# Mutating an antibody Fv against an SH3 domain-containing protein

The target is an SH3 domain-containing protein, possibly just one domain of it: MSTNFELRRQTDDLVYSFARADRPDGLLGFKRADRDLWIVFKGRLGWVAWDDENQVVAGRPWNVLPEDQPADCPPQGDWVSKKGNRSYVYELVHVNPSDP

The starting Fv, with each chain numbered sequentially: VH: EVQLQESGPSLVKPSQTLSLTCSVTGDSVDIDLWSWIRKFPGNKLEYMGYIDEDGDIKYHPSLKSRISITRDTSKNQYYLQLNSVTTEDTATYYCARGIVGYWGQGTSVTVSS VL: DIVLTQSPATLSVTPGDSVSLSCRASQSVNTRLHWYQQKSHESPRLLIKYANKLLSGIPSRFSGSGSGTDFTLSINSVETEDFGMYFCQQTFKFPYTFGGGTKLEIK

Predicted structure:
């Protein structure tokens, strides 16, 4: 299974990998390999990191309005996530599929 | 500016438990991910494991039965405990902020009778 | 475990020479390959992340290239402060692993 993009946490280089996966709602979705966390296009919100278990937005692109985002892929660059009272910054990077 | 300082014994007898402390300044140990790495004689490096901001841990499989990484947020410290040591655990031990990044100065530990 | 093989084991050079250090992975690590420098009696210092991203404060004479299994650290015009050990690290698959190192020494 090829990785489509990564979220690289700026402070410690923890990396989460996402790959295209089917969603029951038929929307274009990219699932984190190790958790039920998604990158999806959520209507007026644009591309978001979506926690399916808790039904909440877990993160979003920094300073890129939904109308300025690509329709078919999440924008590269900084993404901001909240965890409790803390904010984390990731860099979203599109990666080429790796050969098996 | 983050600073990490390792502390603990420089000599441990075989079969005993090695206990090391990493004291952190300039950042909180309950934010981000904190690692332990060791360097054996002969320049071999081994990534031992980490503790993250949620308290979740990940250990090198070869160490999983005898390693423990914990933290104390009130002291801003995190710890390595390695049980049942042998002479093969002789190494310089480093604490580090992150998986890739900033390492402490290291502390030399010899396991010998 | 992913094995990283560094070559050569030792490079003897004169200041001003340009050099390349190799790191080969036993399987693809994509671009999750990082380079460290360790001078005598110091802890390792990160030079390059993700194959080619030079950290702030590292001299521009350092550069990295590669993806997949073959990676190179290049130093244009070696300076006396550059002598020491160089290690690669992969963070693609746990356990994360390091290469055996290349020693850069004065000829």
């Amino acid at each position: 299974m090829s990785t489509n993009f990564e979220l690289r946490r700026q402070t410690d280089d923890l990396v989460y990998s996402f790959a295209r996966a089917d969603r029951p709602d038929g929307l274009l979705g990219f699932k984190r390999a190790d958790r039920d966390l998604w990158i999806v296009f959520k209507g007026r919100l644009g591309w978001v990191a979506w926690d399916d278990e808790n039904q909440v937005v877990a993160g979003r692109p920094w300073n890129v309005l939904p109308e300025d985002q690509p329709a078919d892929c999440p924008p590269q660059g900084d993404w901001v996530s909240k965890k409790g009272n803390r904010s984390y910054v990731y860099e979203l990077v599109h990666v080429n599929p790796s050969d098996p | 500016e983050v600073q990490l300082q390792e502390s603990g014994p420089s000599l441990v007898k075989p079969s005993q438990t090695l206990s090391l402390t990493c004291s952190v300044t300039g950042d909180s140990v309950d934010i981000d991910l904190w690692s332990w790495i060791r360097k054996f004689p002969g320049n071999k490096l081994e990534y031992m494991g980490y503790i993250d901001e949620d308290g979740d841990i990940k250990y090198h499989p070869s160490l999983k039965s005898r390693i423990s990484i914990t933290r104390d947020t009130s002291k801003n410290q995190y710890y390595l405990q390695l049980n049942s040591v042998t002479t093969e655990d002789t190494a310089t031990y480093y604490c580090a902020r992150g998986i890739v990044g900033y390492w402490g100065q290291g502390t030399s530990v010899t396991v010998s009778s | 475990d992913i094995v990283l093989t560094q070559s050569p084991a030792t490079l003897s050079v004169t200041p001003g020479d340009s050099v390349s250090l190799s790191c080969r992975a036993s399987q693809s690590v994509n671009t999750r390959l990082h380079w460290y420098q360790q001078k005598s009696h110091e802890s390792p210092r990160l030079l390059i992340k993700y194959a080619n991203k030079l950290l702030s404060g590292i001299p521009s004479r350092f550069s990295g290239s590669g993806s997949g299994t073959d990676f190179t650290l290049s130093i244009n015009s070696v300076e006396t402060e550059d002598f020491g050990m160089y290690f690669c690290q992969q963070t693609f698959k746990f356990p994360y692993t390091f290469g055996g190192g290349t020693k850069l020494e004065i000829k």

All structures and mutation outcomes here are computed rather than measured.

## Trial 1: heavy-chain G98→S

Heavy-chain G98, in CDR-H3, grazes target D12. Bottom line on G98→S: much poorer predicted binding. No reliable complex emerges, perhaps because this spot has little room for a side chain. The starting Fv remains the working design.

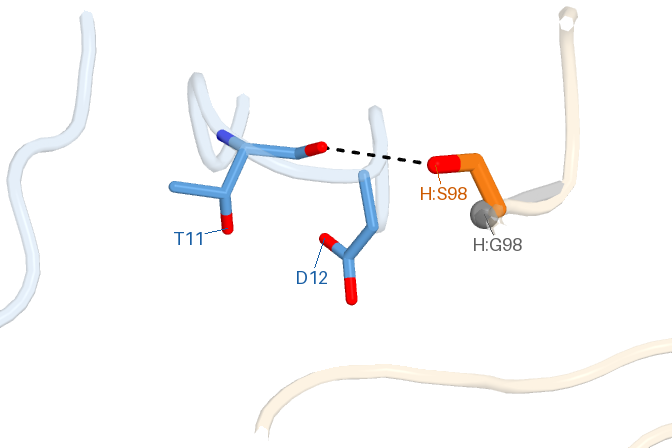
Heavy-chain G98→S near target T11 and D12, with the old residue gray, the new one orange and the target's residues blue. Each close-up shows one of several predicted models, with close polar atoms joined by dashes; only those that persist from model to model count as bonds in the text.

## Trial 2: heavy-chain E53→D / light-chain T31→D

Heavy-chain E53 (CDR-H2) forms salt bridges with target R9 and K83 and rests against Y88. Light-chain T31 (CDR-L1) hydrogen-bonds to target R8. The pair boosts predicted affinity and enters the working design.

D53 keeps its salt bridges and hydrogen-bonds to target Y88, which heavy-chain I31 now also touches. Light-chain D31 forms a salt bridge with R8. Aspartate plausibly suits both basic sites, though the credit cannot be divided.

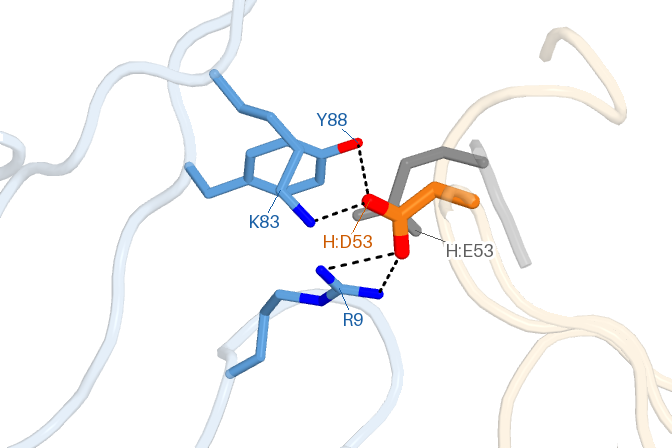
Heavy-chain E53→D with target R9, K83 and Y88.

## Trial 3: heavy-chain D54→K

Heavy-chain D54 (CDR-H2) pairs with target K83. The way I see it, D54→K is a predicted loss for binding. The lysine hydrogen-bonds to target Y16, but gives up the salt bridge and lies near target R9 and R32, which probably repel it. D54 stays.

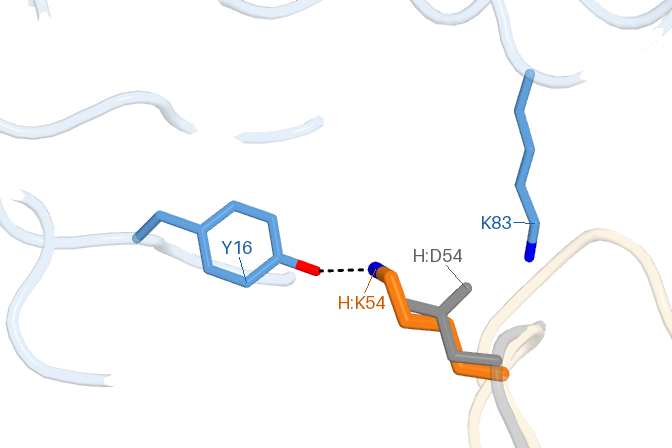
Heavy-chain D54→K with target Y16 and K83.

## Trial 4: light-chain D31→Y

Light-chain D31 makes the new salt bridge to target R8. Bottom line on D31→Y: poorer predicted binding. Tyrosine only brushes R8, and its ring apparently cannot make up for the missing charge. We keep D31.

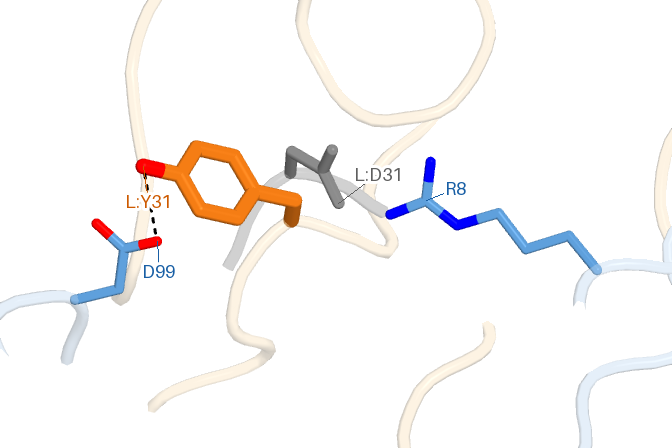
Light-chain D31→Y with target R8 and D99.

## Trial 5: light-chain R32→I

Light-chain R32 (CDR-L1) forms a salt bridge with target E6 and lies against V15. The R32→I mutation severely compromises predicted affinity. Isoleucine merely skims target E6 and R8, suggesting that arginine's charge and reach both matter. R32 stays.

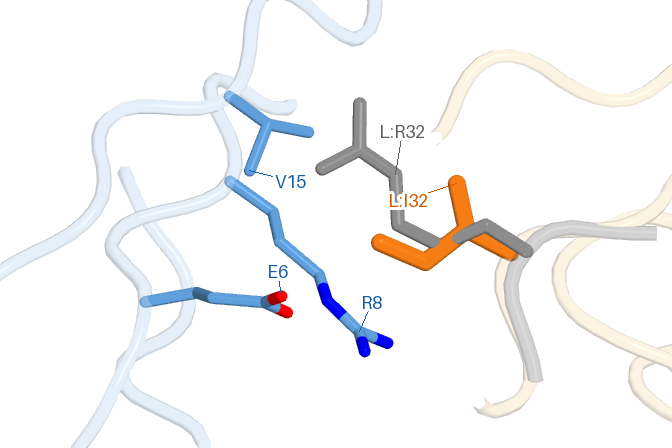
Light-chain R32→I with target E6, R8 and V15.

## Trial 6: heavy-chain R97→L

Heavy-chain R97 (CDR-H3) hydrogen-bonds to the backbone of target T11. The way I see it, R97→L is a non-event for predicted binding. Leucine loses that bond, while heavy-chain I31 gains a backbone hydrogen bond with target Y88. The arginine's bond seems dispensable, or else compensated. The working design is unchanged.

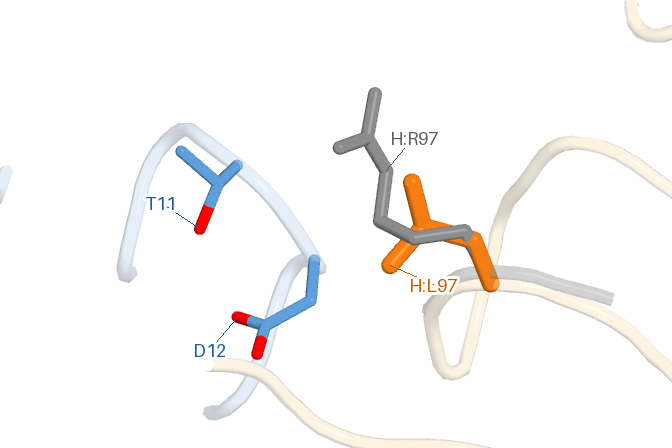
Heavy-chain R97→L with target T11 and D12.

## Trial 7: heavy-chain D32→Y / L33→K

In CDR-H1, D32 hydrogen-bonds to target T11 and touches D12 despite their like charges. L33 makes a backbone hydrogen bond with target D12 and contacts L14. Bottom line on this pair: far poorer predicted binding.

The complex cannot be modelled with confidence. A bulky ring may crowd the target loop, or lysine may be a poor neighbor for L14. Neither is kept.

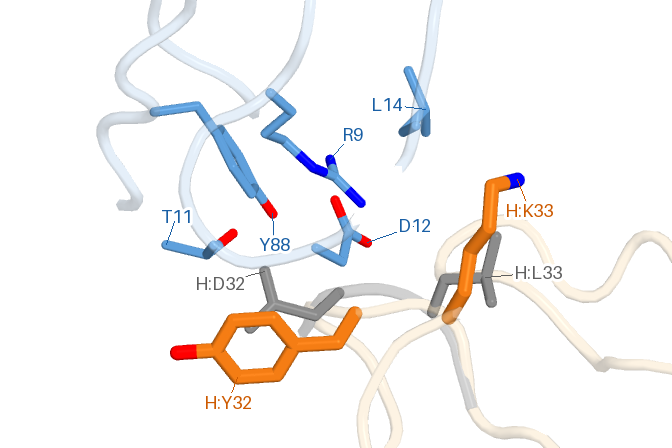
Heavy-chain D32→Y / L33→K with target R9, T11, D12, L14 and Y88.

## Trial 8: heavy-chain R97→S / light-chain D31→E

Heavy-chain R97 bonds to the target's T11 backbone, and light-chain D31 pairs with R8. Together, the mutations sharply compromise predicted affinity, and both are dropped.

Serine makes no lasting target contact. Glutamate keeps the R8 salt bridge but approaches target E6, another acid. Since heavy-chain 97 tolerates leucine, glutamate is a suspect, but serine could also leave CDR-H3 poorly supported.

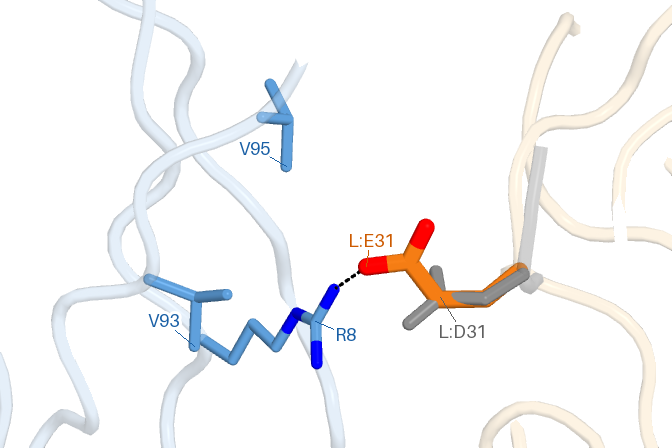
Light-chain D31→E with target R8, V93 and V95.

## Trial 9: light-chain D31→V

Again the starting point is light-chain D31, paired with target R8. The way I see it, D31→V is a large predicted loss. Valine hardly reaches R8 and offers neither a charge nor a side-chain hydrogen bond, which likely explains the drop. D31 stays.

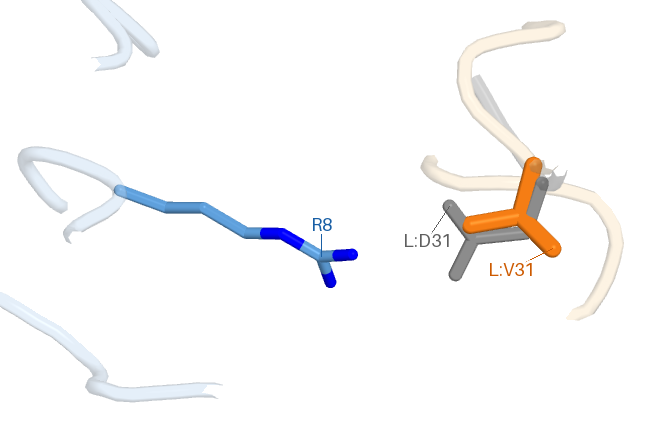
Light-chain D31→V with target R8.

## Trial 10: heavy-chain D52→I / V100→E

Heavy-chain D52 (CDR-H2) lightly touches target L14, and V100 (CDR-H3) sits against target D13. Bottom line on this pair: much poorer predicted binding, so we discard it.

No dependable binding mode is found. Glutamate beside D13 may be repelled, although isoleucine could also disturb CDR-H2.

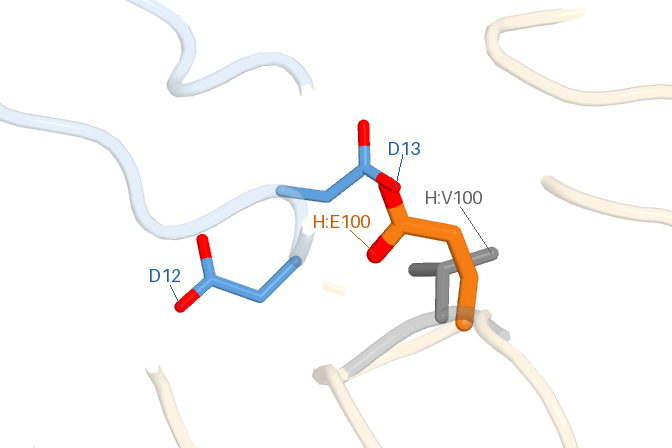
Heavy-chain V100→E, laid onto the earlier design's pose, with target D12 and D13.

## Trial 11: light-chain D31→P / Y50→Q

Light-chain D31 pairs with target R8, while Y50 (CDR-L2) lies against R8 and D13 and hydrogen-bonds to D13. The combination greatly compromises predicted affinity and is set aside.

The Fv's placement becomes uncertain. Both mutations remove a partner of R8, and proline may also distort CDR-L1; either could be responsible.

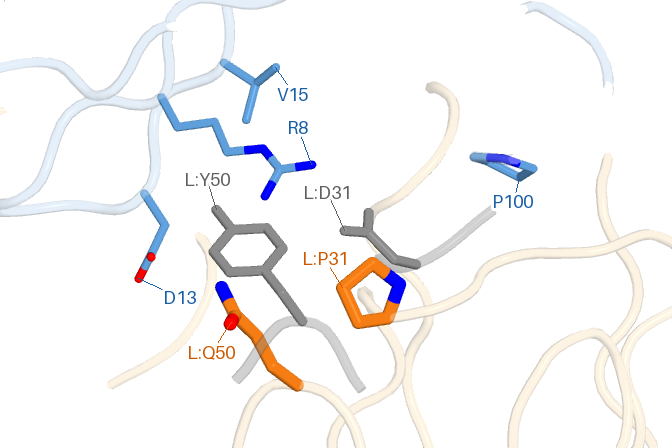
Light-chain D31→P / Y50→Q with target R8, D13, V15 and P100.

## Trial 12: heavy-chain D32→T / G98→A

Heavy-chain D32 bonds to target T11, and both it and G98 adjoin D12. The way I see it, this pair is a predicted loss, and it is not kept.

Both new side chains touch target D12, but the T11 hydrogen bond disappears. That may outweigh the relief of like charges, or alanine may crowd position 98, as serine might.

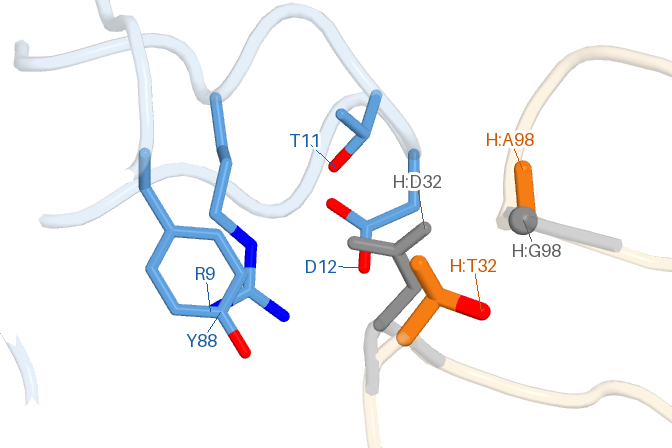
Heavy-chain D32→T / G98→A with target R9, T11, D12 and Y88.

## Trial 13: heavy-chain D32→S / light-chain R32→N

Heavy-chain D32 bonds to target T11, while light-chain R32 engages E6 and V15. Bottom line on these mutations: poorer predicted binding.

Serine only grazes target R9 and D12. Asparagine hydrogen-bonds to target R8, which apparently does not replace the contacts lost across the two sites. Both original residues stay.

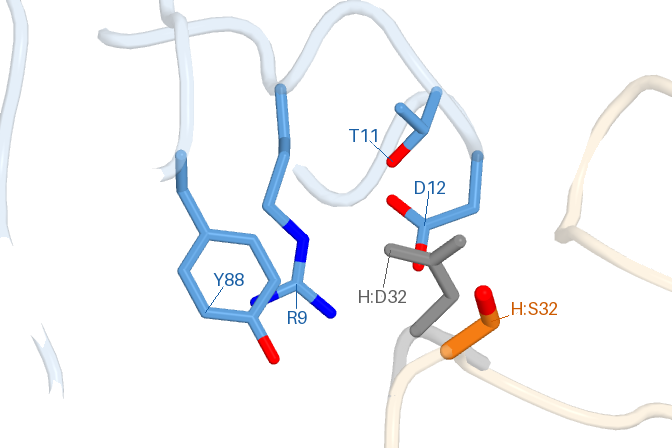
Heavy-chain D32→S with target R9, T11, D12 and Y88.

## Trial 14: heavy-chain I31→A / light-chain N30→R

Heavy-chain I31 (CDR-H1) rests against target R86 and Y88. Light-chain N30 (CDR-L1) has no persistent target contact. The pair boosts predicted affinity and joins the working design.

R30 forms a salt bridge with target E6 and reaches V95 and D99. Alanine still touches target R86, which now pairs with heavy-chain D27. The arginine's added contacts are an attractive explanation, but neither mutation is tested alone.

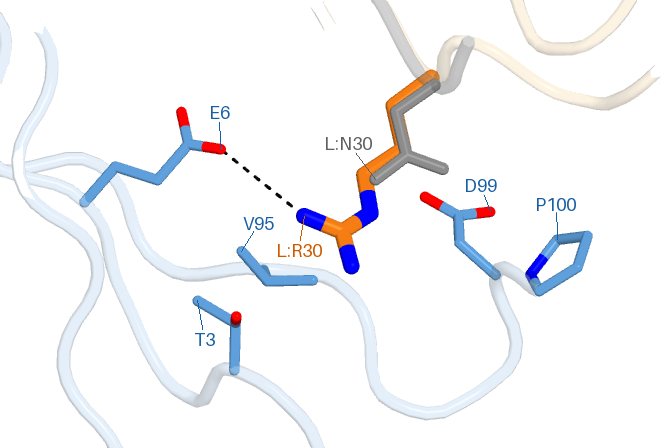
Light-chain N30→R with target T3, E6, V95, D99 and P100.

## Trial 15: heavy-chain V100→R / light-chain D31→E

Heavy-chain V100 touches target D13, and light-chain D31 pairs with R8. The way I see it, this combination is a large predicted loss, and we drop it.

Arginine touches D13 without forming a salt bridge, and light-chain framework residue K49 loses its own bridge to D13. Glutamate again holds R8 but nears target E6. Either disturbance could account for the result.

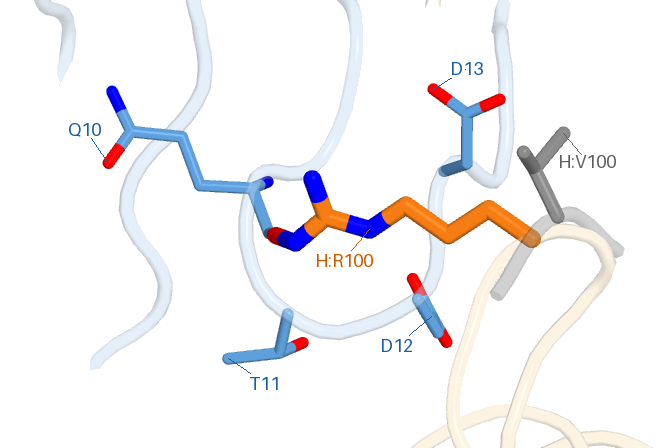
Heavy-chain V100→R with target Q10, T11, D12 and D13.

## Trial 16: light-chain R30→T / D31→S

Light-chain R30 engages target E6, V95 and D99, and D31 pairs with R8. Bottom line on this pair: far poorer predicted binding.

Threonine falls out of contact, and serine offers R8 only a hydrogen bond. Short, neutral residues seem a poor match for this charged surface. R30 and D31 stay.

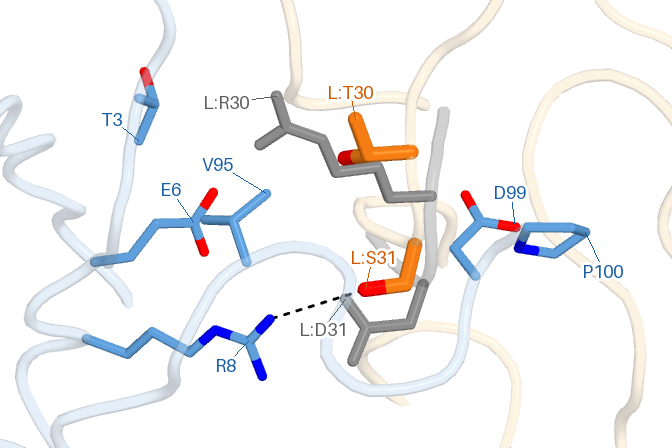
Light-chain R30→T / D31→S with target T3, E6, R8, V95, D99 and P100.

## Trial 17: heavy-chain I99→P

Heavy-chain I99 (CDR-H3) touches target L14 and shares a backbone-to-backbone hydrogen bond with D12. The I99→P mutation boosts predicted affinity and is carried forward.

Proline loses that bond but nestles against target D13 and L14. Heavy-chain L33 loses its packing against the target, and heavy-chain D30 replaces D27 as R86's partner. The contacts do not clearly explain the gain; proline may stiffen the loop in a useful shape.

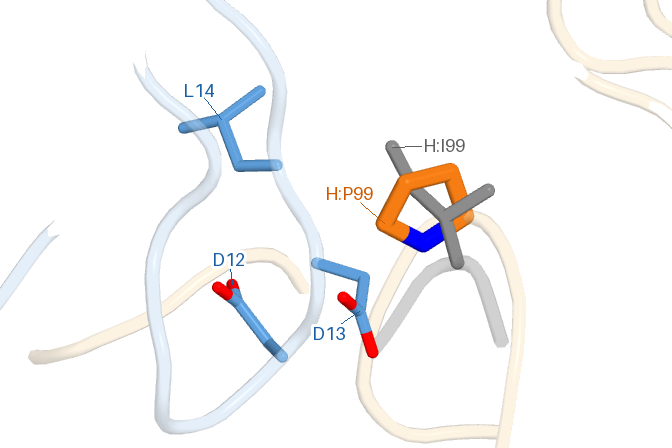
Heavy-chain I99→P with target D12, D13 and L14.

## Trial 18: heavy-chain D53→G / light-chain S28→A

Heavy-chain D53 bridges target R9 and K83, and light-chain S28 (CDR-L1) touches target P100. The way I see it, this pair is a predicted loss, and it is not adopted.

Alanine preserves the P100 contact, whereas glycine loses hold of the target. The missing salt bridges are the likelier cause.

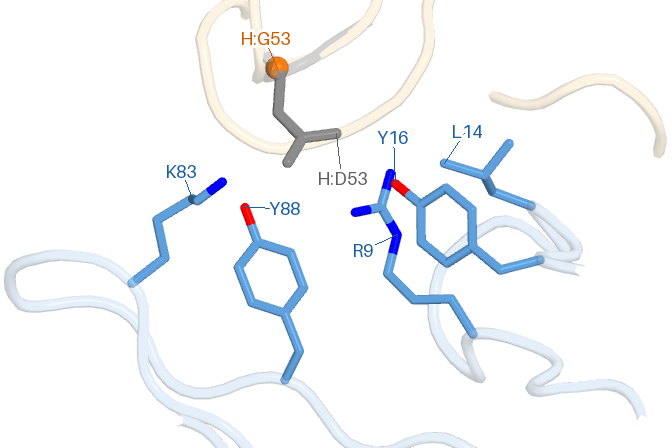
Heavy-chain D53→G with target R9, L14, Y16, K83 and Y88.

## The final design

The best design comes from trial 17 and carries heavy-chain I31→A / E53→D / I99→P and light-chain N30→R / T31→D. It is predicted to bind far better than the start, with a confidently modelled interface.

Final sequence: VH: EVQLQESGPSLVKPSQTLSLTCSVTGDSVDADLWSWIRKFPGNKLEYMGYIDDDGDIKYHPSLKSRISITRDTSKNQYYLQLNSVTTEDTATYYCARGPVGYWGQGTSVTVSS VL: DIVLTQSPATLSVTPGDSVSLSCRASQSVRDRLHWYQQKSHESPRLLIKYANKLLSGIPSRFSGSGSGTDFTLSINSVETEDFGMYFCQQTFKFPYTFGGGTKLEIK

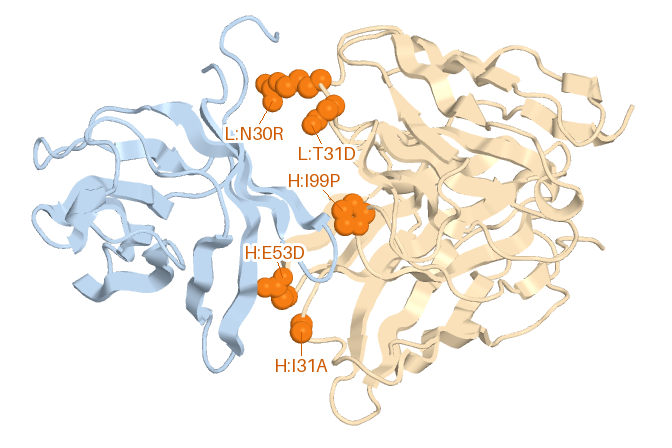
The final complex, with the target pale blue, the binder pale orange and side chains that differ from the start as orange spheres.

## What this target wants from a binder

The predictions favor charges matched to each patch. Heavy-chain D53 and D54 face the target's basic R9, R32 and K83, while heavy-chain D30 meets R86. On the light chain, the preferred arrangement is arginine at 30 and 32 for target E6, with aspartate at 31 for R8.

Around target T11 through L14, the predictions favor compact heavy-chain residues: D32, G98, P99 and V100, alongside the backbone hydrogen bond from L33. Light-chain K49 and Y50 hold target D13. Heavy-chain 97 accepts leucine as well as arginine.

The predictions argue against a positive charge at heavy-chain 54, serine at heavy-chain 98, and hydrophobic replacements at light-chain 31 or 32. Glutamate at light-chain 31, charged residues at heavy-chain 100 and replacements for heavy-chain D32 also look risky, though each is seen only alongside another mutation.